# Designing a minibinder for ribulose-phosphate 3-epimerase

Our target is bacterial ribulose-phosphate 3-epimerase.

Target sequence: MHVEVCPHLQRTLASIRELVGRRGSPVKAGAALNPATAPATIEWVKDDLDLVLVMSVNPGFGGQKFIPAVYPKIRQIRTMLGARGIDVSIDGGVKIEHARPLAEHGASILVAGSAVFEAQDPAKAIRELRAAAELGR

Starting minibinder: SPPPRRPAIGLALPELGFSVPHVDNEPFLLAARERRKAAARELRGLSEEERARVLARRLAEIREDARRLGVRRFDVILNPRGSPEVRRLSVDVS

Backbone model:
């Protein structure tokens, strides 16, 4: 992905490096796919990616529901990536009932927000998400 | 190829435009949740440059939580809302 399309991201990275030093590994590139964005958009850059982020809600809308059309999309992305060891992350409306099928279709990072923040017992919510994702391995 | 690792559970910090994935340390993820709540209040009305400095400071605090909780390394996934660009930064904890 091209840094010049998001100057805000470059400024954020510069500030991080100033305050925490260079104790991490090199910054790695990823691509984000909004729900309407086809997996084919990453075909020409997949050898340059460390991460593919698949949004399971449309950005900018609060309280959005998880979009189940993401499941075949994740499988297609995983097939396109082959043995490259690139993480596929899913973000948006992820709840416990989604964790197993997300993992089954090839997701390797499940990002939770309200499922953890708004739970009565957030630690239990994390454990349940992890247990459900393990069933999809 | 090697068996797939257990999927990581990450925590969204949408006010900061990033997530913090970590597989096996629930106390660390919960501490990051509390840092997100504090950051959300602080970010109101700030310029883009001021927001970047707050983000970096809050990330340094999350790194200190990681050190205290025995987490040697964690990732930050930076994705400004609506951007097709993502950056992944691994943070080593001394």
């Amino acid at each position: 992905m091209h840094v010049e399309v998001c100057p805000h991201l470059q400024r954020t990275l510069a500030s991080i490096r100033e305050l925490v030093g260079r104790r991490g590994s090199p910054v790695k590139a990823g691509a984000a796919l909004n729900p309407a964005t086809a997996p084919a958009t990453i075909e020409w850059v997949k050898d340059d990616l460390d991460l593919v982020l698949v949004m399971s809600v449309n950005p900018g809308f609060g309280g959005q529901k998880f979009i189940p059309a993401v499941y075949p999309k994740i499988r297609q992305i995983r097939t396109m990536l082959g043995a490259r060891g690139i993480d596929v992350s899913i973000d948006g409306g992820v709840k416990i009932e989604h964790a197993r099928p997300l993992a089954e279709h090839g997701a390797s990072i499940l990002v939770a927000g309200s499922a953890v923040f708004e739970a009565q017992d957030p630690a239990k919510a994390i454990r349940e998400l992890r247990a459900a994702a393990e069933l999809g391995r | 190829s090697p068996p797939p690792r257990r999927p990581a559970i990450g925590l969204a910090l949408p006010e900061l435009g990033f997530s913090v994935p970590h597989v096996d340390n629930e106390p660390f993820l919960l501490a990051a949740r509390e840092r997100r709540k504090a950051a959300a209040r602080e970010l109101r009305g700030l310029s883009e440059e001021e927001r970047a400095r707050v983000l970096a400071r809050r990330l340094a605090e999350i790194r200190e939580d990681a050190r205290r909780l025995g987490v040697r390394r964690f990732d930050v996934i930076l994705n400004p809302r609506g951007s097709p660009e993502v950056r992944r930064l691994s943070v080593d904890v001394s």

Every structure and every effect of a sequence change here is inferred from computer prediction, not measured.

## R6W and N79I

Our first step, R6W with N79I, is predicted to impair binding relative to the starting design, which remains our reference. Binder R6 forms a salt bridge with target E134, and binder N79 rests against target L53. Tryptophan cannot keep that charge pair, but the new complex is too uncertain to tell us what either replacement does.

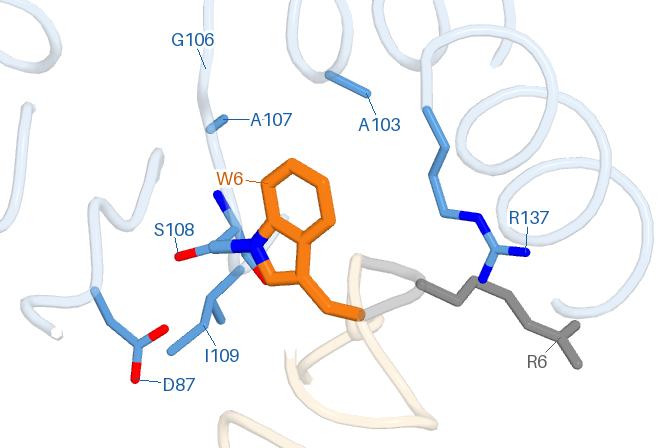
R6W near target S108, I109 and R137, with the old side chain gray, the new one orange and the target blue. In every panel, a dashed line is a polar contact in that particular model; only those that persist from model to model count as bonds in the text.

## A12S and P21N

With A12S and P21N, we get a better predicted binder and a new reference. Serine keeps the strand's backbone hydrogen bonding to target A112, and asparagine, like proline, lies against target I109. Binder S19 loses target V111, so the contacts do not explain the gain.

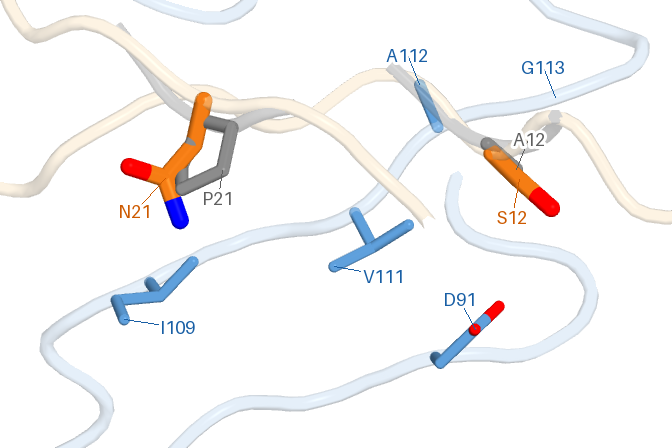
A12S and P21N with target I109, V111 and A112.

## N79L and E85I

N79L and E85I leave predicted binding about the same, so we keep the reference. Leucine only brushes target L53, where asparagine sat firmly. Isoleucine gives up glutamate's contacts with target V5 and L9 and just grazes G30. Greasier side chains need not fit more snugly.

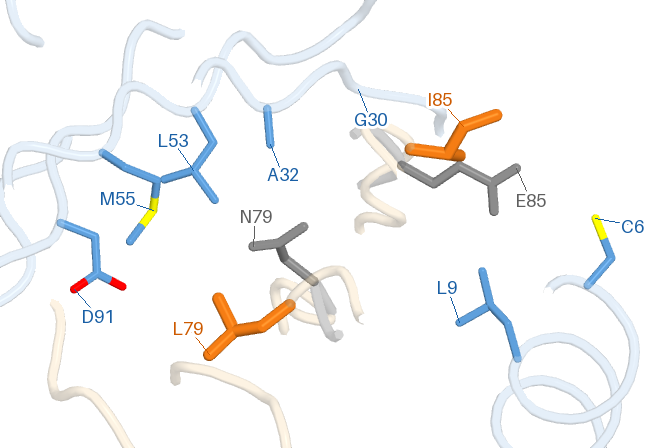
E85I and N79L among target L9, G30, L53 and D91.

## P4Q and R88K

Next, P4Q and R88K make little predicted difference and are set aside. Either residue at binder position 4 hardly reaches target R137. Arginine at 88 pairs with target D50 and D87; lysine keeps D87 and the backbone bonding to target K28. One positive charge seems able to stand in for another.

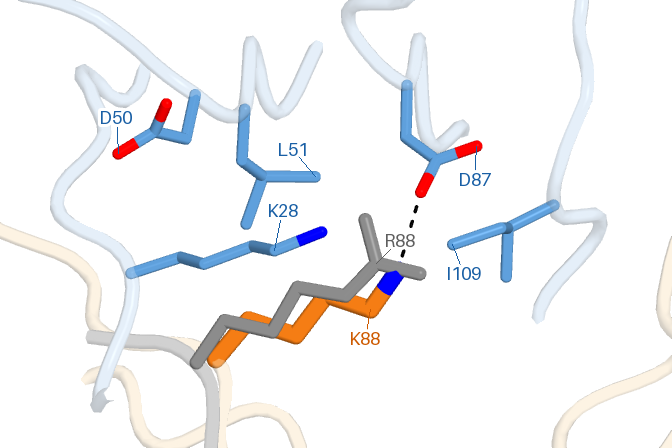
R88K beside target K28, D50 and D87.

## R73S and L78I

The model finds R73S with L78I about as likely to bind as the reference, which stands. Binder position 73 stays clear of the target. Isoleucine at 78 keeps leucine's contacts with target L9, L13 and I16 and adds T12, suggesting this hydrophobic patch accepts either shape.

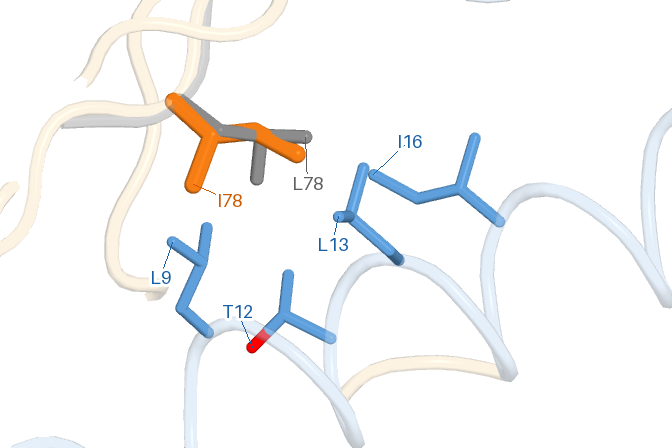
L78I against target L9, T12, L13 and I16.

## E26K and S90T

E26K and S90T give a poorer predicted binder, and we drop them. Binder E26 touches target I126 and forms a salt bridge with R127; lysine loses both and rests on target A123. Position 90 only skims target S25 before and after. Reversing the charge beside an arginine is the likelier cause, though we have not isolated it.

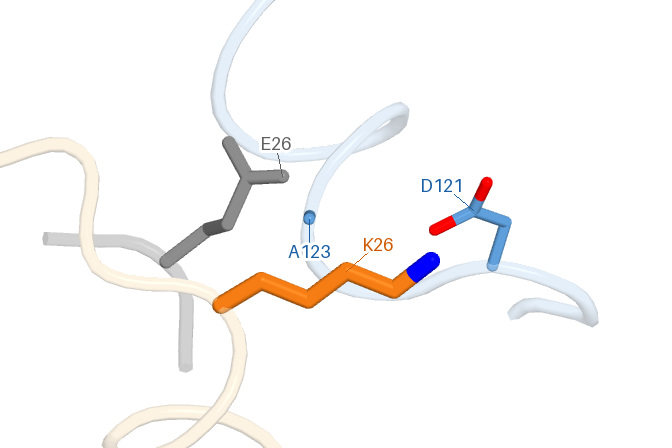
E26K near target D121 and A123, with the old binder overlaid on the new pose.

## L30E and R88M

Together, L30E and R88M are predicted to impair binding, so neither stays. Binder L30 covers target P122, A123 and I126, while glutamate keeps only P122. Methionine at 88 preserves the backbone bonding to target K28 but forfeits the salt bridges to D50 and D87. Lost hydrophobic cover, lost charge pairing or both could be responsible.

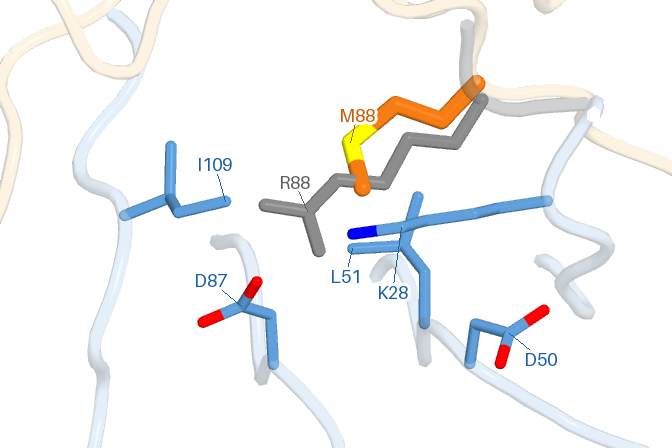
R88M beside target K28, D50 and D87.

## R33K and R73M

The design with R33K and R73M is far less likely to bind, by the model, and is discarded. Binder R33 hydrogen-bonds to the backbone of target F117 and lies against F117 and P122; the variant cannot be placed reliably. Since position 73 makes no lasting contact and tolerated serine, I suspect the lysine, which lacks arginine's reach and flat hydrogen-bonding head.

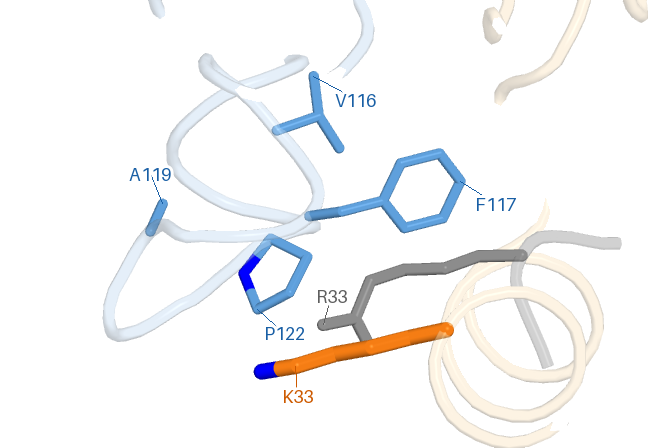
R33K near target V116, F117 and P122.

## L43V and N79H

L43V and N79H are predicted to improve binding, and this design becomes the reference. Binder position 43 stays off the interface. At 79, asparagine touched target L53, while histidine also reaches A32 and M55. Its ring may fill this spot better than leucine did. Binder R33 also gains a hydrogen bond to the backbone of target V116, and we cannot divide the credit.

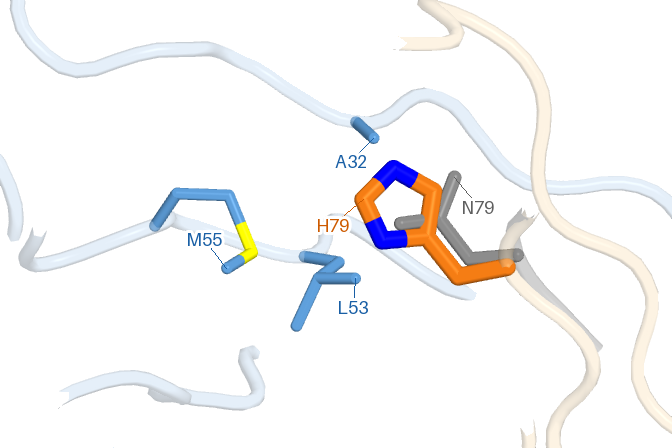
N79H against target A32, L53 and M55.

## P7F and V23Y

With P7F and V23Y, predicted binding holds level and the reference is unchanged. Phenylalanine trades proline's contact with target R137 for a wider patch including A103 and L110. Tyrosine, meanwhile, loses binder V23's backbone hydrogen bond to target R130. Gains and losses may cancel.

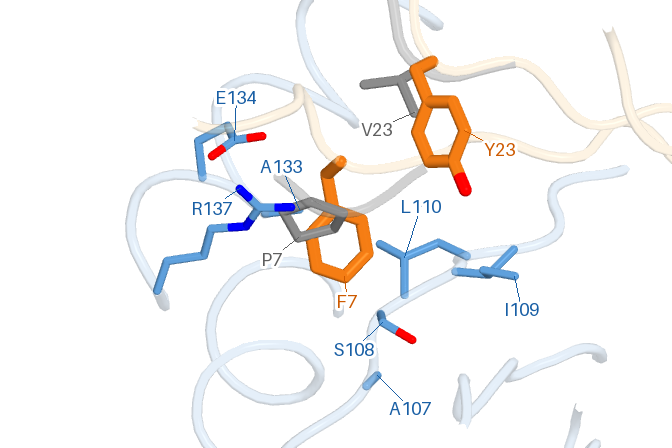
P7F and V23Y with target S108, L110, A133 and R137.

## P7E and K37V

P7E plus K37V makes a poorer predicted binder, which we leave behind. Glutamate largely keeps proline's contacts and adds a salt bridge to target R137. But valine loses binder K37's contact with target F117, and binder R33 lets go of target V116. A weakened hold around F117 may outweigh the new charge pair.

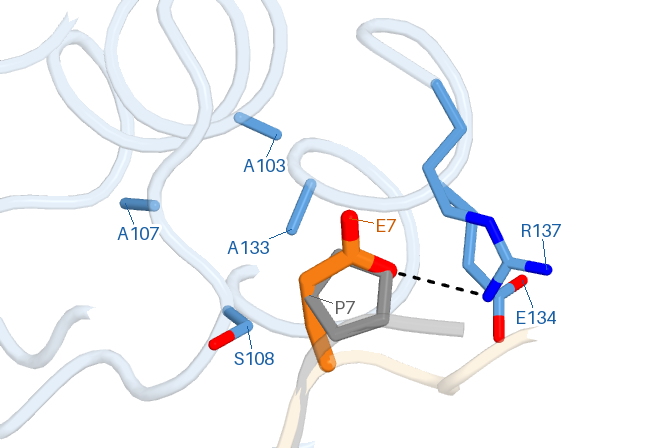
P7E near target S108, A133 and R137.

## F18M and R36M

Now F18M and R36M are predicted to improve binding greatly, and we take them into the reference. Binder position 18 has no persistent target contact either way. Methionine at 36 lies against target F117, as arginine did, and binder L11 and L13 now join it there. A flexible, uncharged side chain plausibly helps a hydrophobic cluster close around that ring, although F18M could contribute from within the binder.

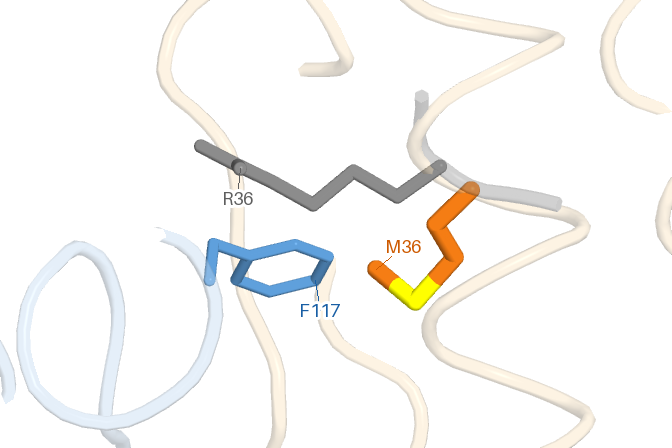
R36M against target F117.

## P7D and V86I

P7D and V86I bring no clear predicted change and are not kept. Aspartate forms a salt bridge with target R137 but sits near the like-charged E134, which loses its pairing with binder R6. Isoleucine preserves valine's contacts with target G30, L51 and L53 and adds A31. Again, an acid at position 7 comes with no net gain.

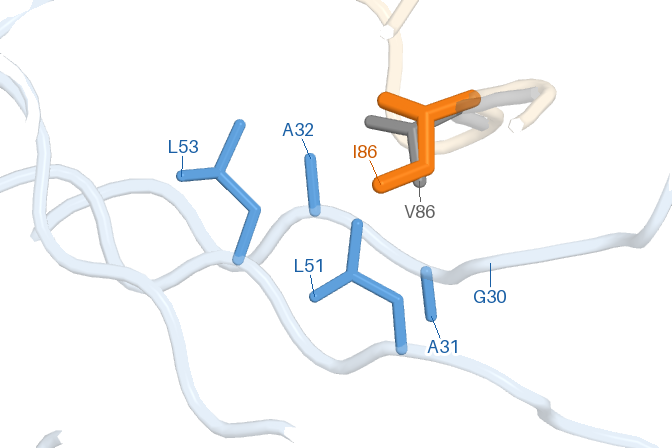
V86I among target G30, A31, L51 and L53.

## E49D and R88P

E49D with R88P is less likely to bind, by the model, so the reference holds. Binder position 49 loses only a glancing contact with target R11. At 88, the backbone bonding to target K28 and the salt bridges to D50 and D87 disappear; the binder shifts, and proline lands by target C6 and T12. With neither a charge nor a backbone NH, proline probably disrupts this strand's pairing.

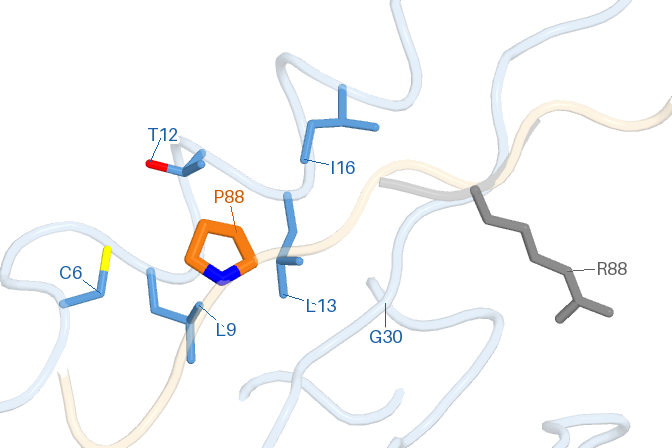
R88P near target C6 and T12, with the old binder overlaid on the new pose.

## S12R and A52Q

S12R and A52Q yield a comparable predicted binder, and we stay with the reference. Arginine keeps the backbone bonding to target A112, touches V111 and adds a salt bridge to D91. Glutamine rests on target T12, as alanine did. Binder E26 and A56 lose contacts elsewhere, perhaps offsetting the additions.

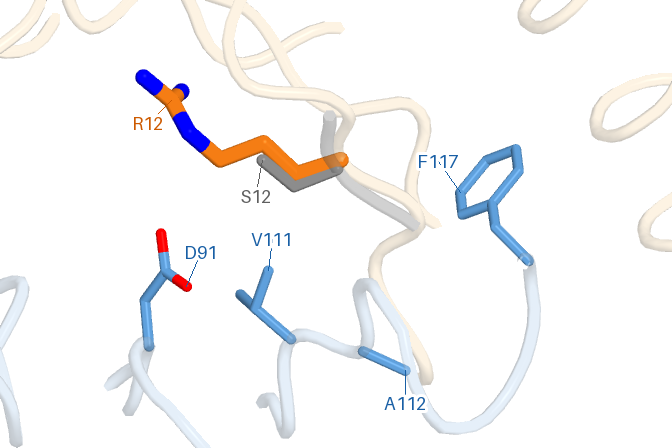
S12R beside target D91, V111 and A112.

## E48A and L89F

Predicted binding scarcely moves with E48A and L89F, so neither carries forward. Alanine loosens binder E48's contact with target H8. Phenylalanine extends leucine's contact with target I16 to L13 and V27. Might one effect be hiding the other?

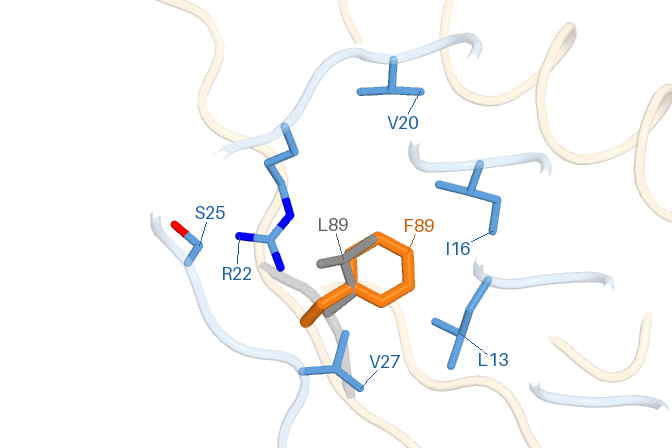
L89F among target L13, I16 and V27.

## S83D and L89F

Paired with S83D, L89F again leaves predicted binding about even, and the reference stands. Binder position 83 is only just within reach of target A32 either way, while phenylalanine finds the same wider patch. Seen with different partners, the ring appears tolerated rather than helpful.

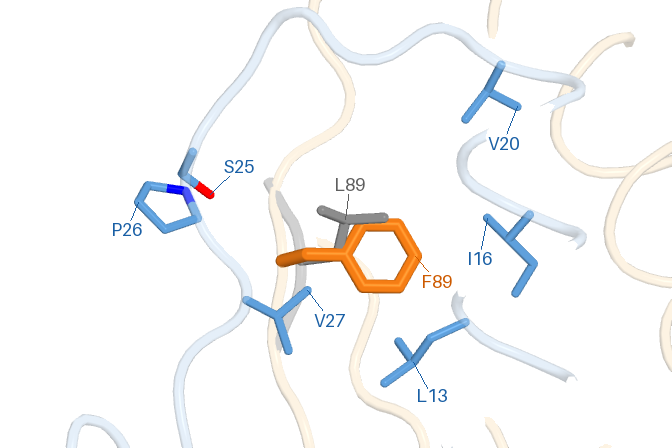
L89F with target L13, I16, S25 and V27.

## What this target wants

The best design carries A12S, F18M, P21N, R36M, L43V and N79H, and is a far better predicted binder than the start.

Final sequence: SPPPRRPAIGLSLPELGMSVNHVDNEPFLLAARERMKAAAREVRGLSEEERARVLARRLAEIREDARRLGVRRFDVILHPRGSPEVRRLSVDVS

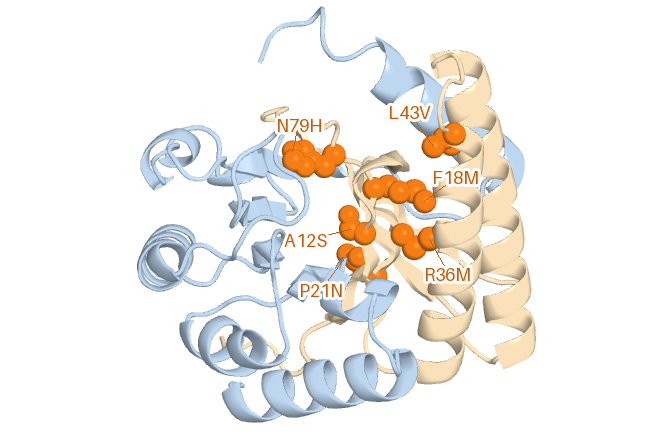
The final complex, target pale blue and binder pale orange, with side chains changed from the start as orange spheres.

The predictions favor keeping the backbone pairing of binder positions 8, 10 and 12 with target S108, L110 and A112, and of 84, 86 and 88 with target A32, G30 and K28.

Around target F117, they favor binder L11, L13 and M36, the long side chain of K37, and arginine at 33 to reach the target's backbone. Hydrophobic residues suit binder position 30, against target P122 and I126, and positions 78 and 89, against target I16. Histidine suits position 79, beside target L53 and M55.

The favored charges are an acid at binder 26 for target R127, arginine or lysine at 88 for target D87, and probably arginine at 6 for target E134.

Because replacements came in pairs, these assignments remain inferences. The predictions argue against reversing or removing those charges, putting proline at 88, charging position 30, or shortening 33 or 37. Extra bulk or salt bridges at positions 7, 12 and 89 bring no clear predicted benefit.